# Fitting a minibinder to FliT

A lone histidine stands among the leucines on a helical face of the flagellar protein FliT. That face is the target of a 77-residue minibinder, which meets it with two helices and the loop between them.

Target sequence: MLQTVLEIGTQLQEALHTGDLDTLANLVARRGELLACLQSMPRPLTPTDQWQHLAANVQEQHHTLMTQLRRMESDLSQRLSNLSRYQQARQRYADPKTPGQQILHHHVHG

Starting binder: SAEKIIKAIARIGSGMDEKPWSDWALDLDEKLLRFLDKMVESIEDKEIKKLGKELIKIKRKAIKKARKKNKIRKKLQ

Here is the predicted structure of the unmutated complex.
């Protein structure tokens, strides 16, 4: 079951890279269900080396996924901010005339 | 598309009410909802945008409830 979580996590990283929202949402739900199943199962009293290795890999993958998502959210926020400024500039340029008004001055911040 | 964004939000945390959702899964769900919330801002249709914002709120509340359940379970170990 831990190995399946790792396989899904790898597919998640790929879906994030390609921006495939349908695949991403499906994989997140499947990973969540698997982790819920694992949480409800008894933990081995004496875990094998293989089990410990897989668990460590799942933990590392979780950290990688969180970092990747944080970077993507930040990038999207920046792109949306840039688009908003561009659209505002276009609207001011294309707006109906106001008598005597200059279309826009950039404010100096301080 | 707007429809794909709404479908993605609806899929986040599916099954959360039926099973104990791990903190790791909730961490991912929460980050995805933040990402999708930004995508909802780009939706032009006002009614679809409103639906998206409402779905985000519902999912965030469900995550908070699930985290409280997890906190109780950890104390009862």
């Amino acid at each position: 079951m831990l190995q399946t979580v790792l396989e899904i996590g790898t597919q998640l990283q790929e879906a994030l890279h390609t921006g495939d929202l349908d695949t991403l949402a499906n994989l997140v739900a499947r990973r969540g269900e698997l982790l819920a199943c694992l949480q409800s199962m008894p933990r081995p009293l004496t875990p094998t080396d293989q089990w410990q290795h897989l668990a460590a890999n799942v933990q590392e993958q979780h950290h990688t996924l969180m970092t990747q998502l944080r970077r993507m959210e930040s990038d999207l926020s920046q792109r949306l901010s840039n688009l908003s400024r561009y659209q505002q500039a276009r609207q001011r340029y294309a707006d109906p005339k106001t008598p005597g008004q200059q279309i826009l001055h950039h404010h100096v911040h301080g | 598309s707007a429809e794909k964004i709404i479908k993605a939000i609806a899929r986040i945390g599916s099954g959360m009410d039926e099973k104990p959702w791990s903190d790791w899964a909730l961490d991912l769900d929460e980050k995805l909802l933040r990402f999708l919330d930004k995508m909802v801002e780009s939706i032009e249709d006002k009614e679809i945008k409103k639906l998206g914002k409402e779905l985000i709120k519902i999912k965030r509340k469900a995550i908070k409830k699930a985290r409280k359940k997890n906190k109780i379970r950890k104390k009862l170990q």

Each design makes one mutation in the incumbent, the best binder so far. Every structure and outcome here is a computed view of the interface, with no laboratory measurement behind it.

## The two contacting helices

Is glutamate in place of the binder's Leu28 expected to enhance or reduce affinity?

It is expected to reduce it sharply. Leu28, on helix 2, rests against the target's Val28 and Met66, whereas the glutamate variant cannot be placed reliably. Burying a charge among these nonpolar side chains is probably too costly.

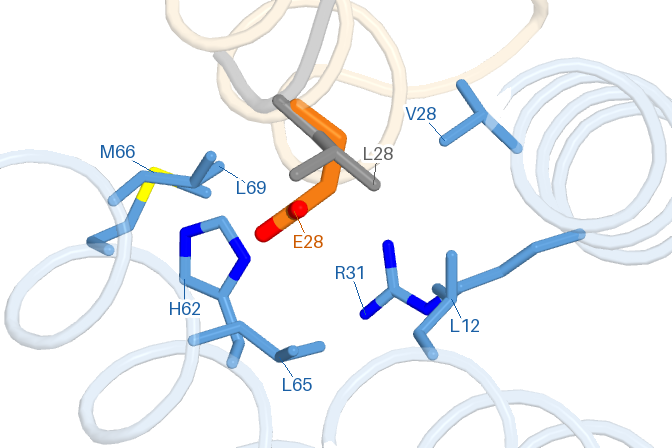
Glutamate in place of Leu28, overlaid on the earlier pose, with the old side chain gray, the new one orange and target residues, including Val28, Met66 and Leu69, blue. Dashes in these pictures mark polar contacts in a single prediction; some don't hold up in repeat predictions, and the text doesn't count them.

Is predicted binding diminished with isoleucine in place of the binder's Lys4?

Yes, it is diminished. Lys4, on helix 1, only grazes the target's Asp22, and the variant has no dependable pose. A lost attraction between opposite charges may contribute, but so faint a contact explains little.

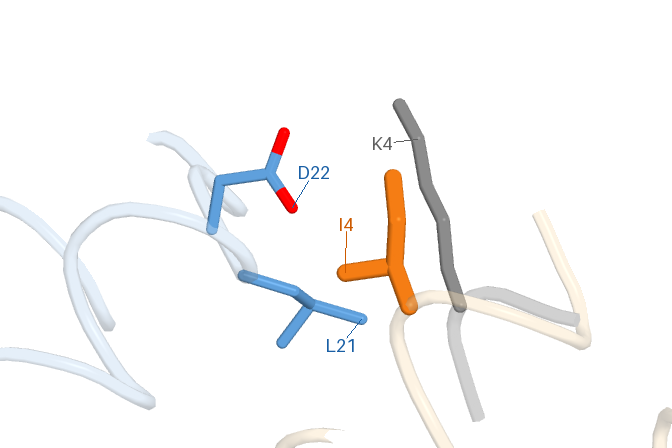
Isoleucine in place of Lys4, with the target's Leu21 and Asp22.

Is modelled binding impaired by glutamine in place of the binder's Lys31?

Not at all; it is predicted to be enhanced, and this design becomes the incumbent. Lys31, on helix 2, lies against the target's Leu69, close to the like charge of Arg70. Glutamine fits against the target's Met66, Leu69 and Arg70 and hydrogen-bonds to Glu73. A slim, neutral, polar side chain plausibly relieves repulsion while suiting the space. Elsewhere, the backbone of binder Pro20 gains a hydrogen bond to target Gln39, and binder Asp27 meets target Met66.

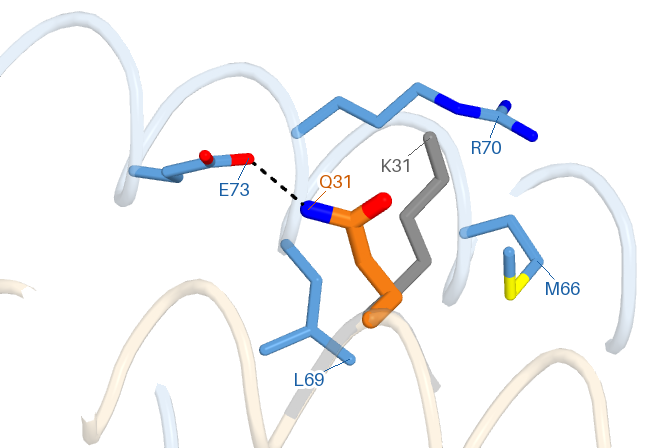
Glutamine in place of Lys31, with the target's Met66, Leu69, Arg70 and Glu73.

Is it true that valine in place of the binder's Phe35 gives poorer predicted binding than the incumbent?

No, it is predicted to bind more strongly, and valine is carried forward with Gln31. On helix 2, the phenylalanine contacts the target's Met72, Glu73 and Leu76; valine trades Leu76 for Leu69. The binder's Lys38 also reaches target Glu73 and Leu80, and its Glu41 reaches that same leucine. The smaller side chain may let this stretch of helix settle closer.

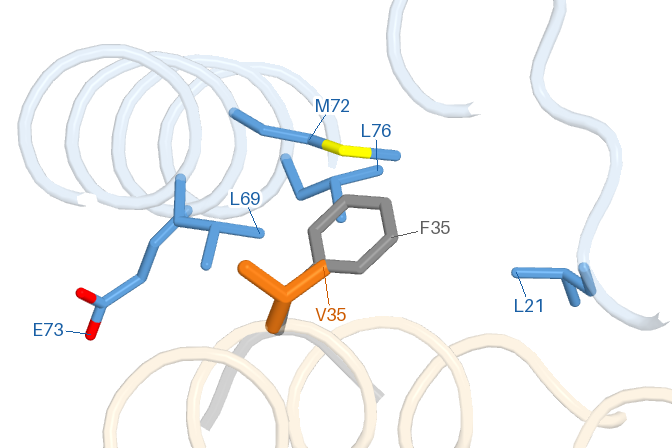
Valine in place of Phe35, with the target's Leu69, Met72, Glu73 and Leu76.

## Helix 1 near the target's Leu21

Is the binder expected to be worse than the incumbent with tryptophan in place of Ile5?

Yes, it is expected to bind worse. Either side chain merely brushes the target's Leu21. Binder Leu32 gains contact with target Ala25, but binder Leu28 loses target Val28 and Leu69, suggesting that the added bulk disturbs packing elsewhere.

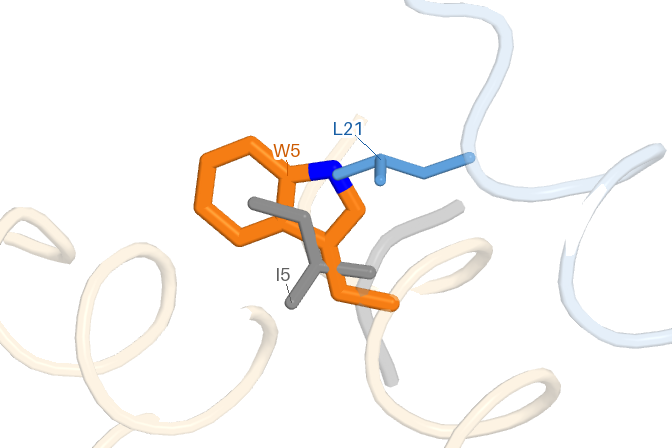
Tryptophan in place of Ile5, with the target's Leu21.

Is tyrosine in place of the binder's Ala8 expected to enhance or reduce affinity?

It is expected to reduce it. Alanine scarcely reaches the target's Leu21 and Ala25, while tyrosine presses against Leu24 and Ala25. Binder Trp24 gains target Leu35, but binder Arg11 loses target Ala29, and binder Trp21 loses target Gly32 and Ala36. The ring may win local contact by shifting the rest of the binder.

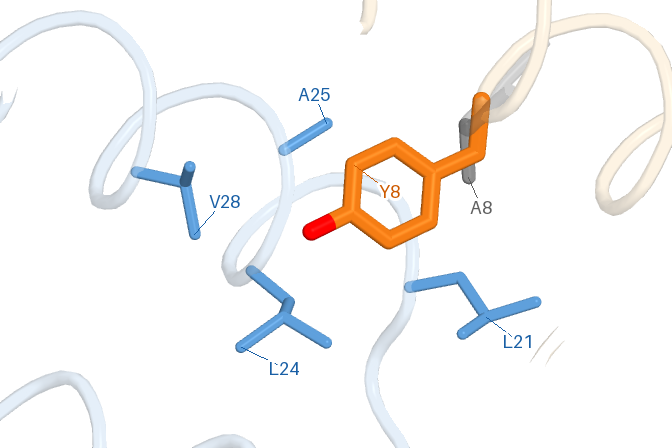
Tyrosine in place of Ala8, with the target's Leu21, Leu24 and Ala25.

## Helix 2 and the adjoining loop

Is predicted binding diminished with tyrosine in place of the binder's Gln31?

Yes, greatly, so glutamine stays. Tyrosine still touches the target's Met66, Leu69 and Arg70, but hydrogen-bonds to Arg70 instead of Glu73, and binder Trp21 loses target Ala36. Being uncharged is evidently not enough here; glutamine's smaller size or its bond to Glu73 may matter too.

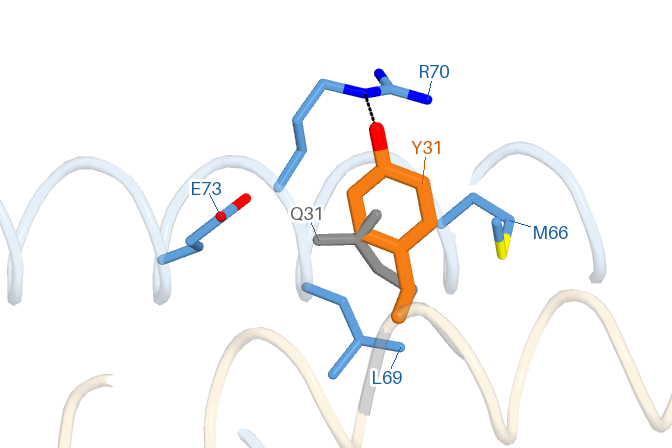
Tyrosine in place of Gln31, with the target's Met66, Leu69, Arg70 and Glu73.

Is modelled binding impaired by leucine in place of the binder's Trp21?

No, it is predicted to be preserved, though without a gain the incumbent stands. This loop tryptophan covers the target's Gly32, Glu33 and Ala36, while leucine only skims Gly32, Ala36 and Gln39. The ring's contacts seem to add little.

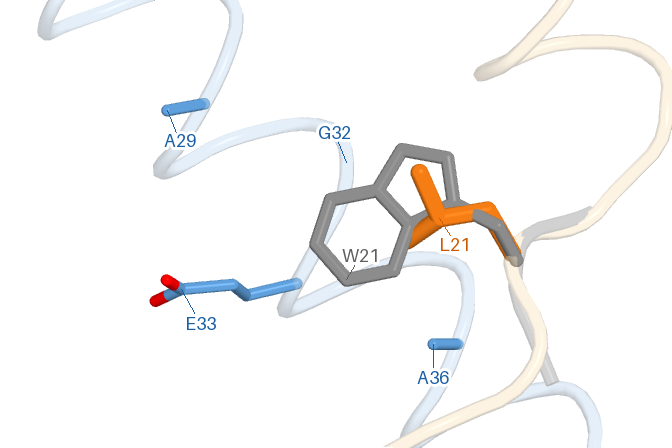
Leucine in place of Trp21, with the target's Gly32, Glu33 and Ala36.

Is it true that glutamine in place of the binder's Leu32 gives poorer predicted binding than the incumbent?

Yes, far poorer. Leu32, on helix 2, nestles against the target's Leu24 and Val28, and glutamine keeps only Leu24. Binder Arg11 also loses its hydrogen bond to target Asn26, and binder Trp21 loses target Ala36. A polar amide probably gets little in return for shedding water against this greasy patch.

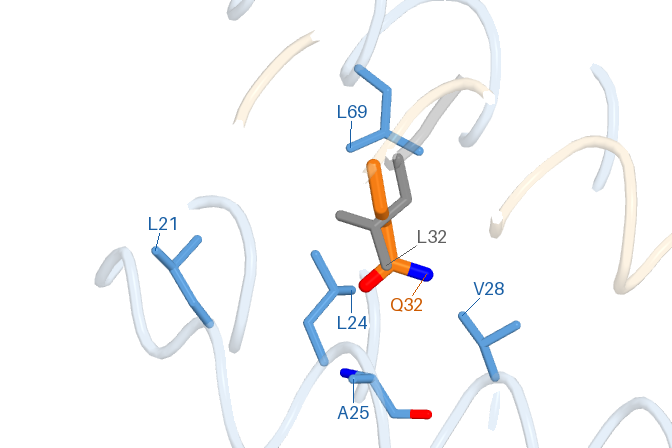
Glutamine in place of Leu32, with the target's Leu24, Val28 and Leu69.

## Charged side chains at the interface

Is the binder expected to be worse than the incumbent with threonine in place of Arg11?

No, it is expected to bind about the same, and arginine stays. From helix 1, Arg11 contacts the target's Ala25 and Ala29 and hydrogen-bonds to Asn26. Threonine retains only Ala25, so that bond appears dispensable.

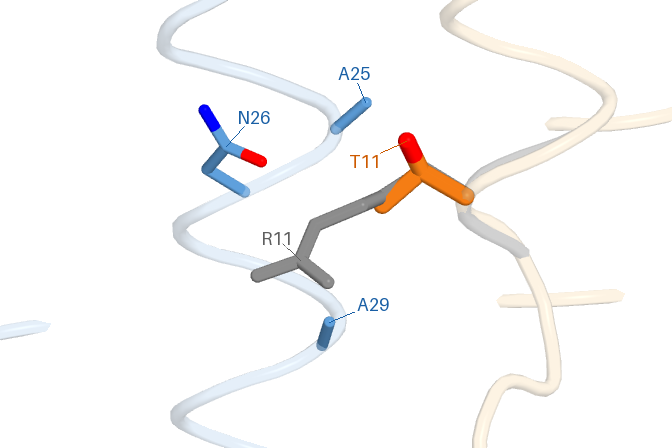
Threonine in place of Arg11, with the target's Ala25, Asn26 and Ala29.

Is glutamate in place of the binder's Asp29 expected to enhance or reduce affinity?

It is expected to do neither, and is not kept. The longer side chain, on helix 2, makes fuller contact with the target's Val28, which aspartate hardly reaches. Binder Trp24 gains target Leu35 and a hydrogen bond to target His62, while binder Arg11 loses target Ala29. These shifts may be minor or may cancel.

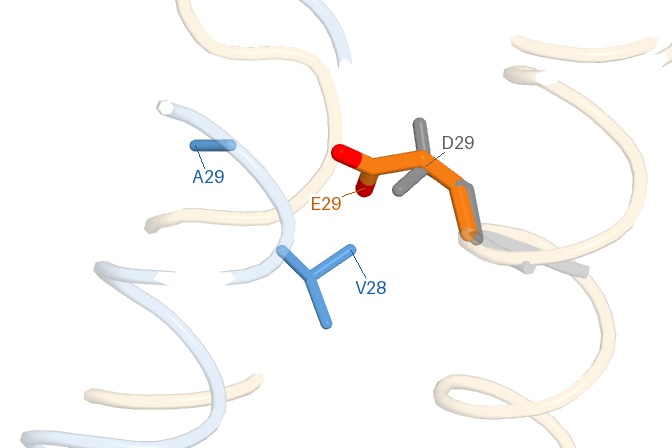
Glutamate in place of Asp29, with the target's Val28 and Ala29.

Is predicted binding diminished with leucine in place of the binder's Arg34?

No, it is about level, and the incumbent remains. Arg34, on helix 2, forms a salt bridge with the target's Glu73; leucine keeps the contact without the charge pairing. Water competes for such pairs, which may be why this one counts for little.

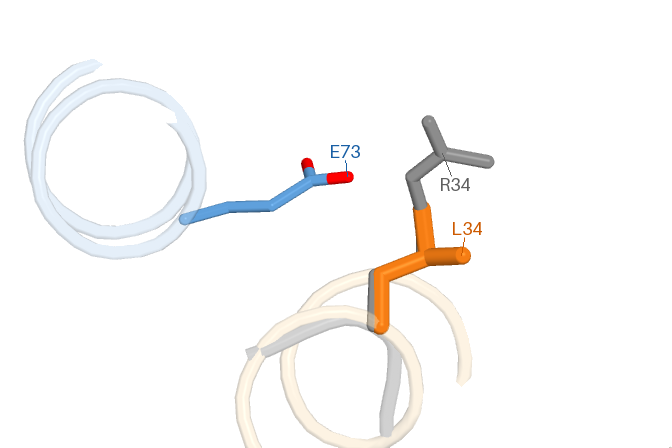
Leucine in place of Arg34, with the target's Glu73.

Is modelled binding impaired by methionine in place of the binder's Lys19?

No, it is predicted to be preserved, and lysine stays. Both loop residues touch the target's Ala36, but methionine replaces a salt bridge to target Glu33 with simple packing, and binder Trp21 loses target Ala36. This charge pair also looks optional.

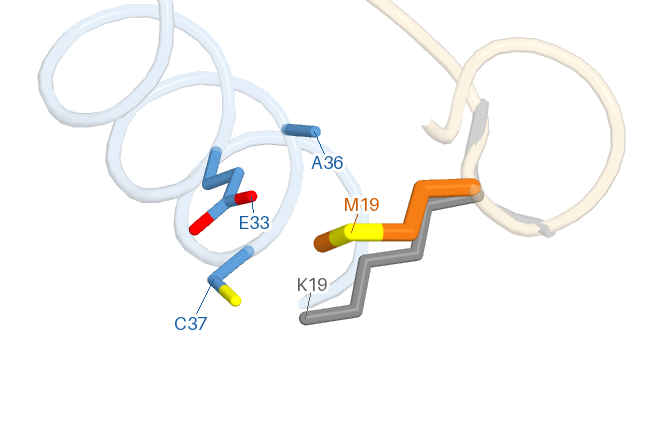
Methionine in place of Lys19, with the target's Glu33, Ala36 and Cys37.

## Around the target's His62 and Gly32

Is it true that phenylalanine in place of the binder's Trp24 gives poorer predicted binding than the incumbent?

No, it is predicted to bind more strongly, and this design takes over. On helix 2, phenylalanine keeps tryptophan's contacts with the target's Val58, Gln59 and His62 and adds Leu35. Binder Leu28 gains target Arg31, and binder Leu32 gains target Leu69. The smaller ring may seat the helix more snugly.

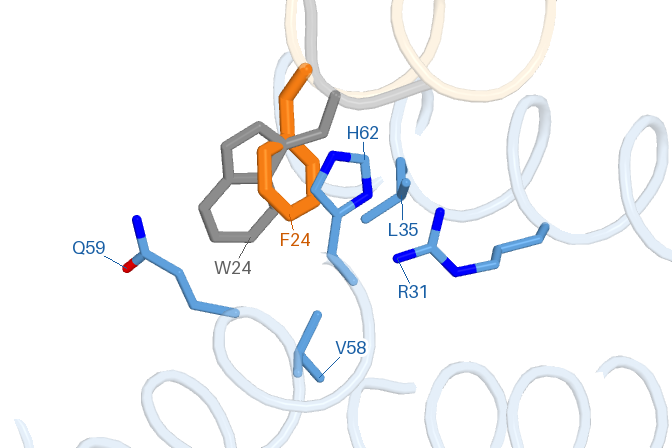
Phenylalanine in place of Trp24, with the target's Leu35, Val58, Gln59 and His62.

Is the binder expected to be worse than the incumbent with tyrosine in place of Trp21?

No, it is expected to bind about the same, so tryptophan remains. Tyrosine covers the same target residues, Gly32, Glu33 and Ala36, although binder Leu32 loses target Leu69. As with leucine, the result suggests a tolerant loop position.

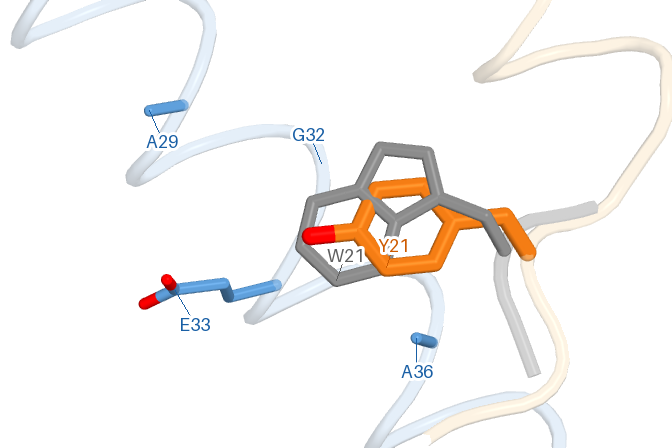
Tyrosine in place of Trp21, with the target's Gly32, Glu33 and Ala36.

## Helix 1 near the target's Asn26

Is phenylalanine in place of the binder's Arg11 expected to enhance or reduce affinity?

It is expected to reduce it. Phenylalanine keeps the target's Ala25 but loses Ala29 and Asn26, including the hydrogen bond. Threonine gives up that bond without penalty, so the likelier problem is a bulky, rigid ring at this spot. The contacts alone do not settle it.

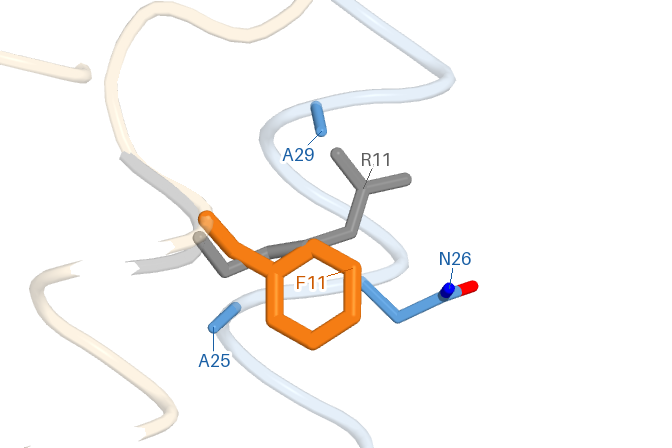
Phenylalanine in place of Arg11, with the target's Ala25, Asn26 and Ala29.

## The whole interface

The best design has phenylalanine in place of Trp24, glutamine in place of Lys31 and valine in place of Phe35. It is predicted to bind far better than the starting binder, with a confidently modelled interface.

Final binder: SAEKIIKAIARIGSGMDEKPWSDFALDLDEQLLRVLDKMVESIEDKEIKKLGKELIKIKRKAIKKARKKNKIRKKLQ

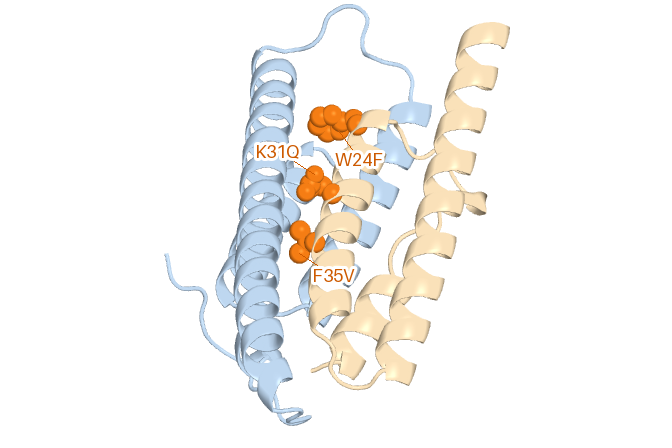
The final complex, with the target pale blue, the binder pale orange and the side chains that differ from the start as orange spheres.

The predictions favor an interface carried by the binder's helix 2. Its Leu28 and Leu32 supply nonpolar packing around the target's Val28 and Leu69, and a charge at the first or an amide at the second is heavily penalized. Binder position 31 does best with glutamine, slim and neutral beside the target's Arg70 and able to bond to its Glu73. Moderate size is favored nearby: phenylalanine over tryptophan at binder position 24, and valine over phenylalanine at 35.

The salt bridges from binder positions 19 and 34 appear optional, and positions 21 and 29 tolerate the mutations tried. Besides keeping the central leucines nonpolar, the predictions favor retaining the binder's Lys4, avoiding lysine or tyrosine at 31, and keeping large aromatic rings off positions 5, 8 and 11 of helix 1.